# A computed antibody Fv against an antibiotic biosynthesis monooxygenase

## The starting design and how it sits

The target is an antibiotic biosynthesis monooxygenase from Sphingomonadales, possibly one domain of a longer protein. The binder is an antibody Fv with a heavy chain (HC) and a light chain (LC).

Target sequence: MIRSARWIELVACPGRERDVAAFLIDALPVAQRDEGVRCWFGIRLDHSTFAIFYAFDSGEVGEAQFSAAFAEVLKDRSGSLLSQEPKIRSADVLAAKLREGD

Starting design, VH and VL: VH: QVQLVQSGAEVKKPGASVKVSCKASGYTSTKDLINWVRQAPGQGLEWIGVIFPKSGSTWLDQKFKDRVTITVDKSTSTAYMELSSLRSEDTAVYYCARRDISNFYFDYWGQGTLVTVSS VL: EIVLTQSPATLSLSPGERATLSCRASESFEGRKYLILNWFQQKPGQPPKLLIHATSTLASGVPSRFSGSGSGTDFTLTISSLEPEDFAVYFCQQVILLLSTFGGGTKVEIK

Modelled complex:
């Protein structure tokens, strides 16, 4: 049962918006392989502001696995990709509807 | 530089499991990714999965998700790939390969471990 | 996810000839910064050896007769003039962030 979620806000540096968008698009296959992730969204909120929203069953494994590798990729390839540190918010999932198999 | 030394050849019966080791020596980094790839006799390369030793996180090809477990022992710089419920079509040479997480290519390969599954 | 189709399966040529090997991807690489195409050479009884990474960058120690090109879904490995040591199997590889797949390979053999 889906019990937990993360909201990660990513603010692109001026002129790096396409690069953040490209990262989110390319991250989807990796998220699809992450056993603990029940849903995952790469989101663009406005011109420079992006987010990742994902939810998982109770437990910490999916969260740790997903975030650590992406942080290293972003750090090593980006230079100054983000204008601020990612803002991470944890959430309890009070209600969820997914199609099939949930 | 980096050298990957794999465990020796194995002969297994169908239904058994096999665990192949891959020991890294020389300089190693917390940014290393250890990949596993197999090659059946006369066939192409097939990616199995990868582990990020820093976090212990793994990612597997869907074909293997129910039968493969990849682990690492950081104290010995050794990665392991275990394949269960063996079938004759799992007969192959199994390779480990190192990648720096910031680079998008496999730069060091183990010598390969032949696993033969025979009835 | 991404399927790589290599053609031809076998390329029969003589030393000194030009070899052109094709790798076609099931998804376009255009605009995908974290989706990378590499090439490997493999000789019998040996692990694969990296030749080219990121479409066209030669790996250290690789002779200049090897070149890579391509974009979108179509990629090419070219050997301008085959040497005896170049008769081997060649694999393309895609890497997307942490994931990877290989093409089926092209065997370059002596005619």
């Amino acid at each position: 049962m889906i019990r937990s979620a993360r909201w990660i806000e990513l603010v692109a540096c001026p002129g790096r918006e396409r690069d953040v968008a490209a990262f989110l698009i390319d991250a989807l296959p990796v998220a699809q392989r992450d056993e603990g992730v029940r849903c995952w969204f790469g989101i663009r909120l406005d011109h420079s502001t992006f987010a990742i929203f994902y939810a998982f069953d109770s437990g910490e494994v999916g969260e740790a696995q997903f975030s650590a590798a992406f942080a290293e990729v972003l750090k090593d390839r980006s230079g100054s990709l983000l204008s601020q540190e990612p803002k991470i918010r944890s959430a309890d999932v009070l209600a969820a509807k997914l199609r099939e198999g949930d | 530089q980096v050298q990957l030394v794999q465990s020796g050849a194995e002969v297994k019966k169908p239904g058994a499991s096999v665990k192949v080791s891959c020991k890294a020596s020389g300089y190693t980094s917390t940014k290393d990714l250890i990949n596993w790839v197999r090659q059946a006799p006369g066939q192409g390369l097939e990616w199995i999965g990868v582990i990020f030793p820093k976090s212990g996180s793994t990612w597997l090809d869907q074909k293997f998700k129910d039968r493969v477990t990849i682990t690492v022992d950081k104290s010995t710089s050794t990665a392991y790939m275990e394949l269960s419920s063996l079938r004759s079509e799992d007969t192959a040479v199994y390779y480990c390969a190192r990648r720096d997480i910031s680079n998008f290519y496999f730069d060091y390969w183990g010598q390969g471990t032949l696993v033969t599954v025979s009835s | 996810e991404i399927v790589l189709t290599q053609s031809p399966a076998t390329l029969s040529l003589s030393p000194g000839e030009r070899a052109t090997l094709s790798c076609r991807a099931s998804e376009s690489f255009e605009g995908r910064k974290y989706l990378i195409l590499n090439w490997f050479q493999q000789k019998p009884g040996q692990p694969p050896k990296l030749l080219i990474h990121a479409t066209s960058t030669l790996a250290s120690g690789v002779p200049s007769r090897f070149s890579g090109s391509g974009s979108g879904t179509d990629f090419t490995l070219t050997i301008s003039s085959l040497e005896p040591e170049d008769f081997a199997v060649y694999f393309c590889q895609q890497v997307i962030l942490l994931l990877s797949t290989f093409g089926g390979g092209t065997k370059v053999e002596i005619k």

Residues are numbered sequentially along each chain, not by an antibody scheme. All the structures and binding outcomes here are computed; none has been measured.

The binder covers two helical stretches of the target, roughly D19 to R33 and Q65 to L74, plus nearby loops. The surface is mixed: greasy residues such as F23, V30, A69 and V73 lie among acids (D19, D26, E72, D76) and arginines (R16, R33, R77).

In the starting model, HC F52, W59 and I101 lie over target A69 and its neighbours, while HC K54 forms a salt bridge with target E72 and HC K31 one with target D76. On the other side, LC R32 pairs with target D26 and LC K33 with target D19. LC L97, L98 and L99 cover the greasy ridge around target V30.

## CDR-L1 at target F23, D26 and R16

The first variant is HC D32S / LC Y34F. HC D32, in CDR-H1, has no steady target contact. LC Y34 packs against target F23, D26, V73 and R77, and its backbone hydrogen-bonds to D26. Predicted affinity increases, and this variant becomes the reference. F34 now lies against target F23, V73 and L81, S32 still touches nothing steadily, and LC K33 loses its salt bridge with target D19. Losing a hydroxyl probably suits this greasy patch, though the two mutations are not separated.

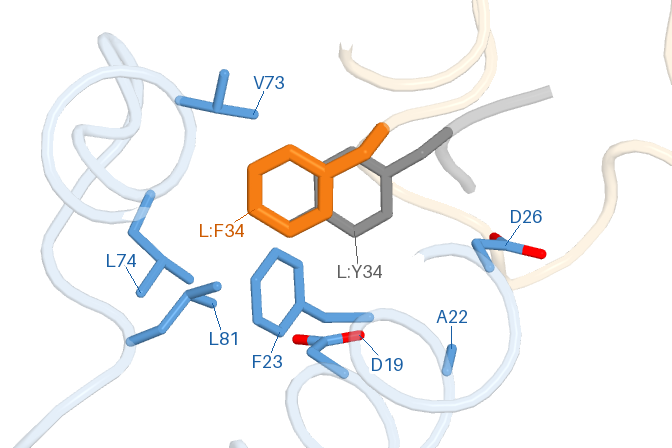
LC Y34F, with the old side chain in gray, the new one in orange and target residues D19, A22, F23, D26, V73, L74 and L81 in blue. Only one of the repeated predictions is pictured each time, with dashes for its possible hydrogen bonds; some don't hold up in repeat predictions, and the text doesn't count them.

Next comes LC K33E / LC L35I. K33 rests against target D19 but sits close to the like-charged R16; L35 makes no steady contact. The variant is a better predicted binder and becomes the new reference. E33 forms a salt bridge with target R16 and a backbone hydrogen bond to R77, despite lying near the acid D19. I35 packs against target D26, and HC S102 gains a hydrogen bond to the backbone of target E72. Replacing repulsion at R16 with attraction is a likely contributor.

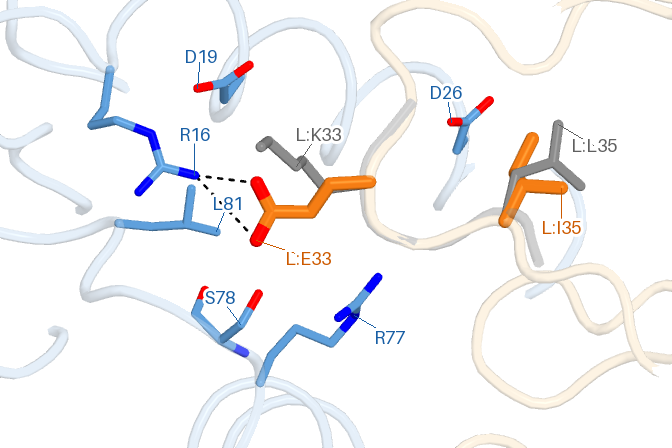
LC K33E and L35I, with target residues R16, D19, D26, R77, S78 and L81.

The next variant pairs HC S55A with LC F34Y. HC S55 lightly grazes target V61 and Q65, while LC F34 lies against F23, V73, L74, R77 and L81. Predicted binding is weaker, so the reference stays. A55 packs against target Q65. Y34 gains a hydrogen bond to target D26 but keeps only F23 from its former packing partners, and HC S102 loses its bond to the E72 backbone. The new polar contact may not repay the lost greasy ones.

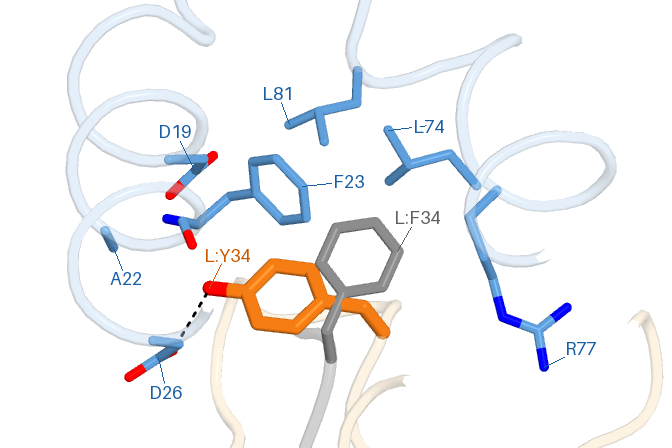
LC F34Y, with target residues D19, A22, F23, D26, L74, R77 and L81.

HC F104L / LC E33A follows. HC F104, in CDR-H3, packs against target V73; LC E33 holds the R16 salt bridge and the backbone bond to R77. The predicted effect is strongly negative, and the reference is kept. L104 moves to target R77, while A33 retains only the backbone bond. Alanine has no charge to offer R16, which may explain part of the drop; F104L could account for some too.

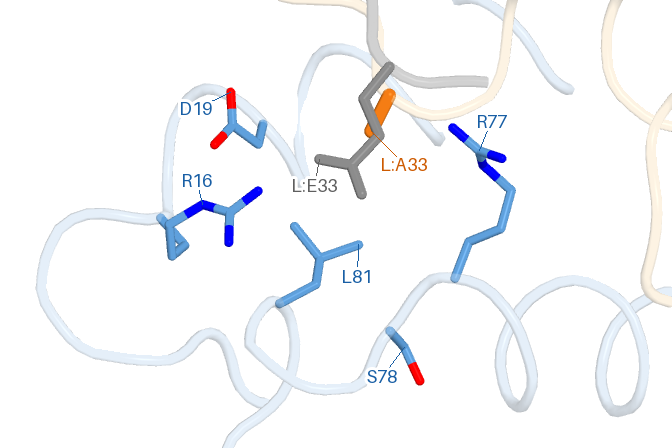
LC E33A, with target residues R16, D19, R77, S78 and L81.

LC E33Q / LC I35H changes the same salt-bridging glutamate, along with I35, which packs against target D26. This is a poorer predicted binder, and the reference does not change. Q33 keeps the backbone bond to target R77 but not the salt bridge with R16. H35 hydrogen-bonds to target D26, while LC R32 no longer packs there. Glutamine is polar but uncharged, so it probably cannot stand in for glutamate beside an arginine.

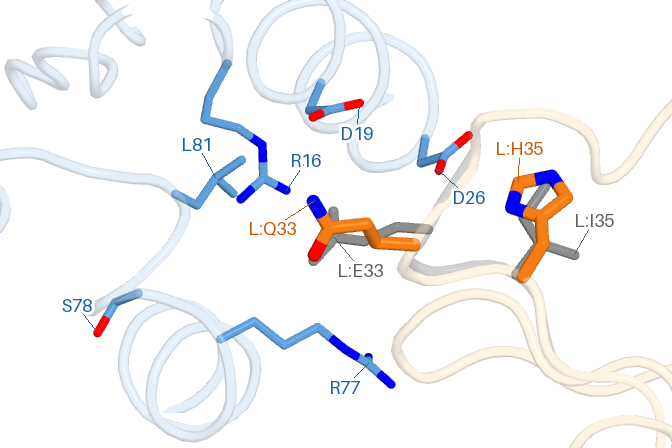
LC E33Q and I35H, with target residues R16, D19, D26, R77, S78 and L81.

## CDR-L1 beside CDR-L3

LC I35S / LC I36Y / LC I96L spans both loops. I35 packs against target D26, I36 has no steady contact, and I96 only skims D26 and V30. Predicted affinity is about level, so the reference remains. S35 touches nothing steadily, Y36 hydrogen-bonds to target R77, and L96 settles against D26. HC S102 loses its bond to the E72 backbone. Gains and losses may simply offset each other.

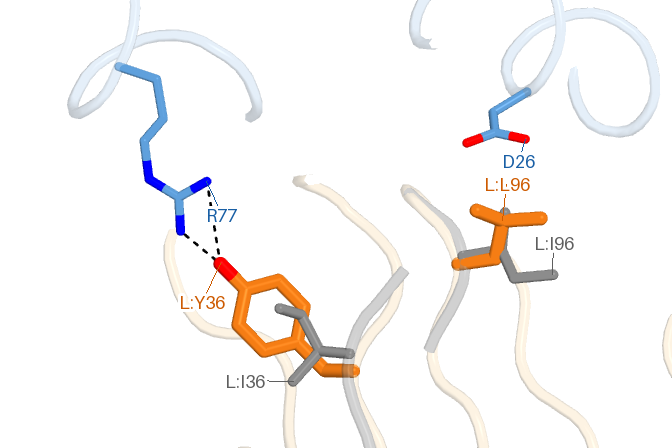
LC I96L and I36Y, with target residues D26 and R77.

In LC R32F / LC I36L, the first mutation replaces an arginine that both packs against target D26 and forms a salt bridge with it; I36 is still without steady contact. The variant is predicted to bind far more weakly, and the reference holds. F32 turns to target F23, L36 finds no partner, and the whole binder shifts, with HC F52 and I101 leaving target A69 and HC W59 leaving R33. Phenylalanine cannot answer the charge on D26, a likely part of the cost.

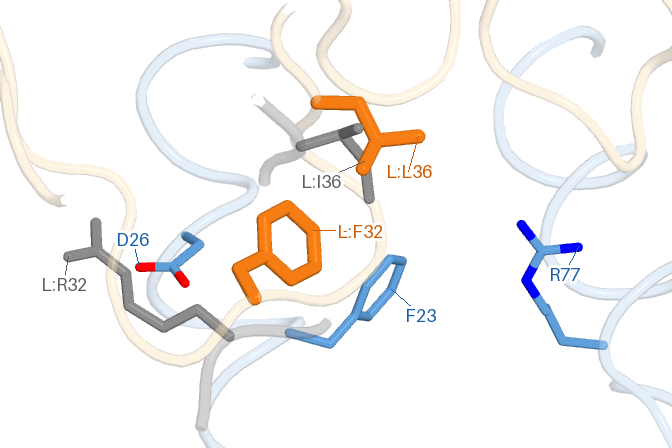
LC R32F and I36L, with target residues F23, D26 and R77.

HC F52Y / LC E33K / LC L97Y touches three sites. HC F52 packs against target A69 and E72, LC E33 pairs with R16, and LC L97 lies against F23, D26, A27 and V30. Predicted affinity decreases sharply, leaving the reference in place. Y52 loses E72. Y97 keeps every L97 contact and adds target F70, V73 and a hydrogen bond to the F23 backbone. K33, however, again sits near the like-charged R16, which is a plausible penalty within a mixed result.

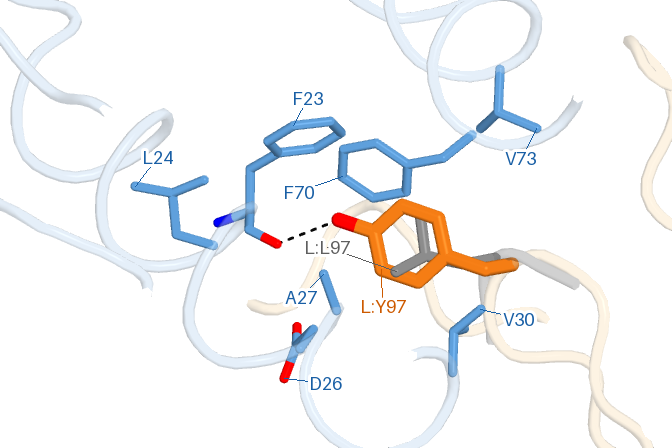
LC L97Y, with target residues F23, L24, D26, A27, V30, F70 and V73.

## CDR-L1 with its neighbours on both chains

The variant HC K31R / HC F104G / LC F34Y begins from a K31 that only brushes target E72 and D76, an F104 against V73, and an F34 set among F23, V73, L74, R77 and L81. The predicted effect is close to neutral; the reference stands. R31 forms a salt bridge with target D76, and G104 touches nothing steadily. Y34 hydrogen-bonds to D26 and keeps F23, R77 and L81, but not V73 or L74. The added polar contacts may balance the lost greasy ones.

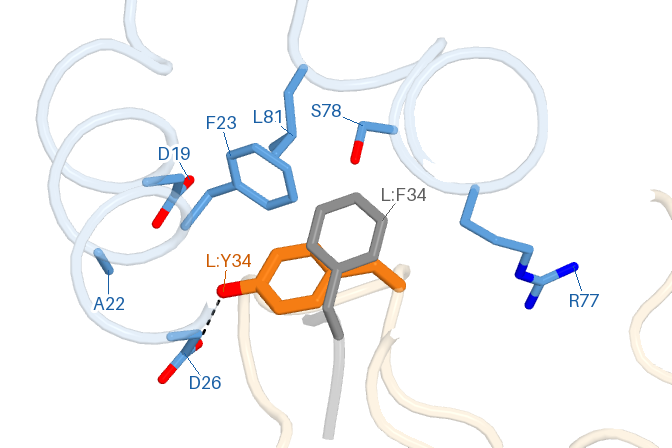
LC F34Y, with target residues D19, A22, F23, D26, R77, S78 and L81.

LC F34L / LC L99Y alters F34 and also L99, a CDR-L3 residue that packs against target P29, V30 and R33. Predicted binding is much weaker, and the reference is unchanged. The model does not settle on a reliable placement for this variant, so its contacts cannot be read and the cause stays open.

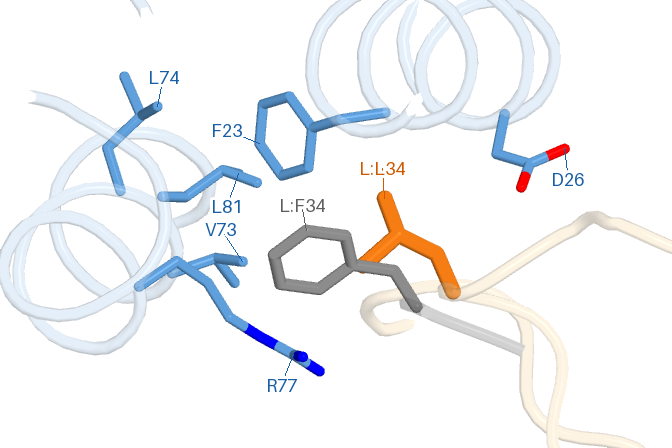
LC F34L, with target residues F23, D26, V73, L74, R77 and L81.

With LC F34Y / LC I96Y, a tyrosine replaces F34 and another replaces I96, which only skims target D26 and V30. This is a far poorer predicted binder, and the reference carries on. Both tyrosines hydrogen-bond to target D26, Y96 to its backbone. Across the interface, HC F52 and W59 lose target A69, and HC K54 loses its salt bridge with E72. The weakened heavy-chain contacts are a plausible reason.

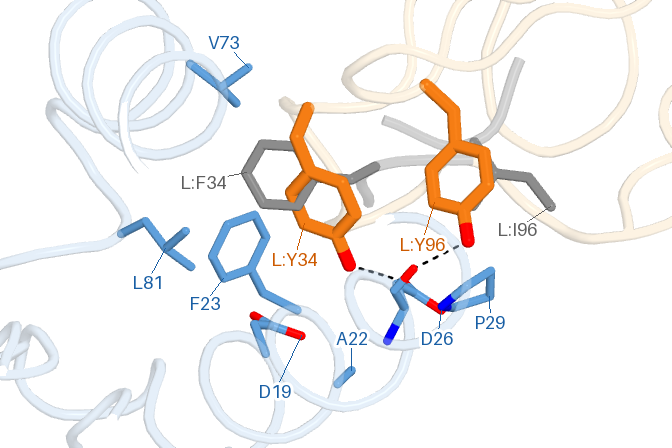
LC F34Y and I96Y, with target residues D19, A22, F23, D26, P29, V73 and L81.

LC R32S / LC F34I changes the arginine paired with target D26 and the phenylalanine beside it. Predicted affinity falls steeply, and the reference is retained. S32 still hydrogen-bonds to target D26, but the salt bridge is gone. I34 touches F23, D26 and A27, losing V73, L74, R77 and L81. Serine's lack of charge and isoleucine's lack of an aromatic ring may both matter.

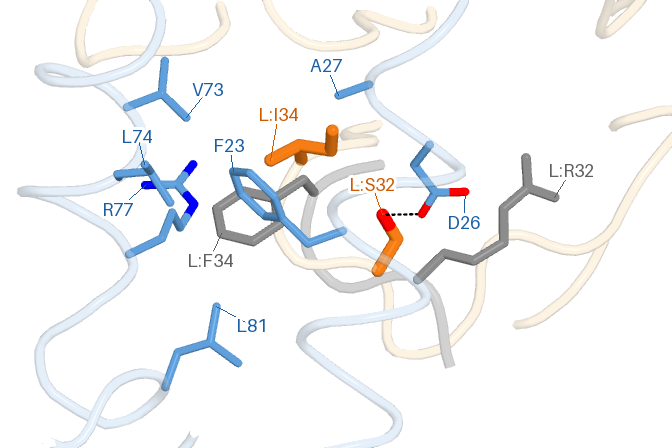
LC F34I and R32S, with target residues F23, D26, A27, V73, L74, R77 and L81.

## CDR-L3 and the heavy-chain loops

HC K31Y / HC G56Y / LC L97I involves K31, which brushes target E72 and D76; G56, which has no steady contact; and L97, which lies against F23, D26, A27 and V30. The variant is predicted to bind much more weakly, so the reference stays put. Y31 packs against target E72, Y56 reaches nothing steadily, and I97 keeps its old contacts while adding V73. These contacts do not explain the size of the drop.

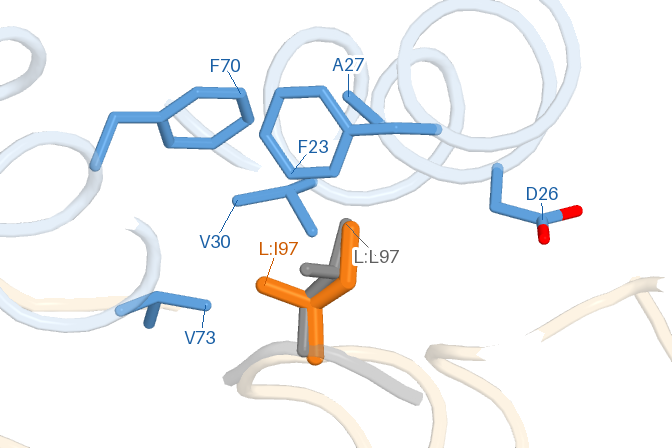
LC L97I, with target residues F23, D26, A27, V30, F70 and V73.

HC S55A / HC S57G / HC N103R stays on the heavy chain. S55 grazes target V61 and Q65, S57 grazes Q65, and N103 touches nothing steadily. Predicted binding is stronger, and this variant becomes the reference. A55 packs against target Q65, G57 still grazes it, and R103 has no steady contact. HC W59 reaches target D34, while HC S102 loses its bond to the E72 backbone. The small, apolar A55 may help, but credit cannot be divided among the three.

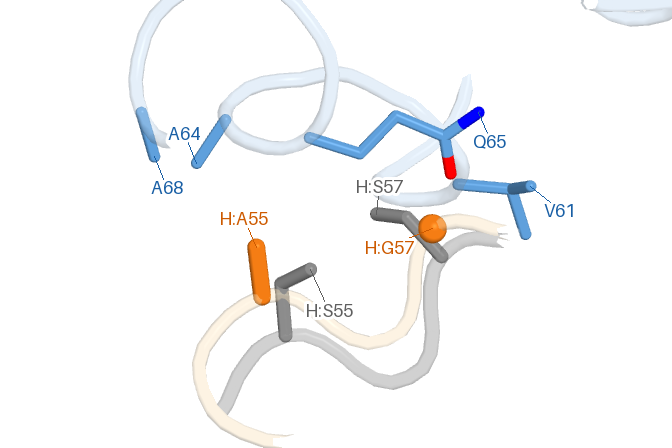
HC S55A and S57G, with target residues V61, A64, Q65 and A68.

HC A55V / LC L98W enlarges two side chains: A55, packed against target Q65, and L98, packed against V30 and F70. Predicted affinity decreases, and the reference is kept. V55 adds target A68, and W98 spreads over V30, F66, A69, F70 and V73. Meanwhile HC W59 loses V30, R33 and D34. The added bulk may be gained at W59's expense.

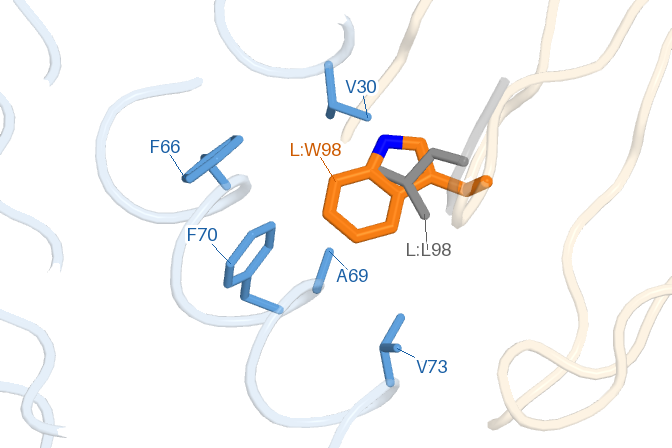
LC L98W, with target residues V30, F66, A69, F70 and V73.

## The final complex

The best design overall is therefore the HC S55A / S57G / N103R variant, which also carries HC D32S and LC K33E / Y34F / L35I. It is a far better predicted binder than the starting design, and its modelled interface is confident.

Final design, VH and VL: VH: QVQLVQSGAEVKKPGASVKVSCKASGYTSTKSLINWVRQAPGQGLEWIGVIFPKAGGTWLDQKFKDRVTITVDKSTSTAYMELSSLRSEDTAVYYCARRDISRFYFDYWGQGTLVTVSS VL: EIVLTQSPATLSLSPGERATLSCRASESFEGREFIILNWFQQKPGQPPKLLIHATSTLASGVPSRFSGSGSGTDFTLTISSLEPEDFAVYFCQQVILLLSTFGGGTKVEIK

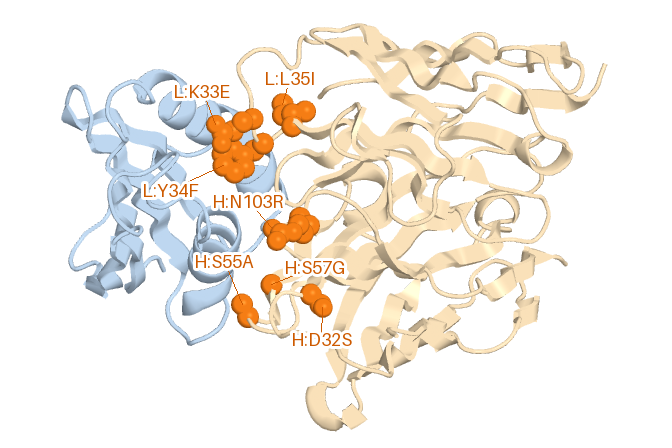
The whole final complex, with the target in pale blue, the binder in pale orange and the side chains that differ from the start as orange spheres.

## What this target wants from a binder

The predictions favor charge matched residue by residue. At LC 33 they favor an acid facing target R16: alanine, glutamine and lysine all appear in weaker variants, though always with other mutations. At LC 32 they favor arginine against target D26, since the variants with phenylalanine or serine there are much weaker. HC K54 complements target E72 and was never itself mutated.

Between these charges, the target wants greasy cover. LC F34 suits the patch formed by target F23, V73, L74 and L81. Tyrosine there ranges from neutral to much weaker depending on its companions, and the leucine and isoleucine variants fall far behind. LC L97, L98 and L99 cover target V30 and its surroundings; every variant that changes one of them is weaker, but none tests it alone.

On the heavy chain, F52, W59 and I101 hold the area around target A69. A small residue at HC 55 fits beside them, although alanine appears in both a weaker and a stronger variant. What to avoid is a lost charge at LC 32 or LC 33, a positive charge near target R16, and added bulk that may unseat HC W59. A new hydrogen bond or a wider contact does not by itself promise stronger predicted binding.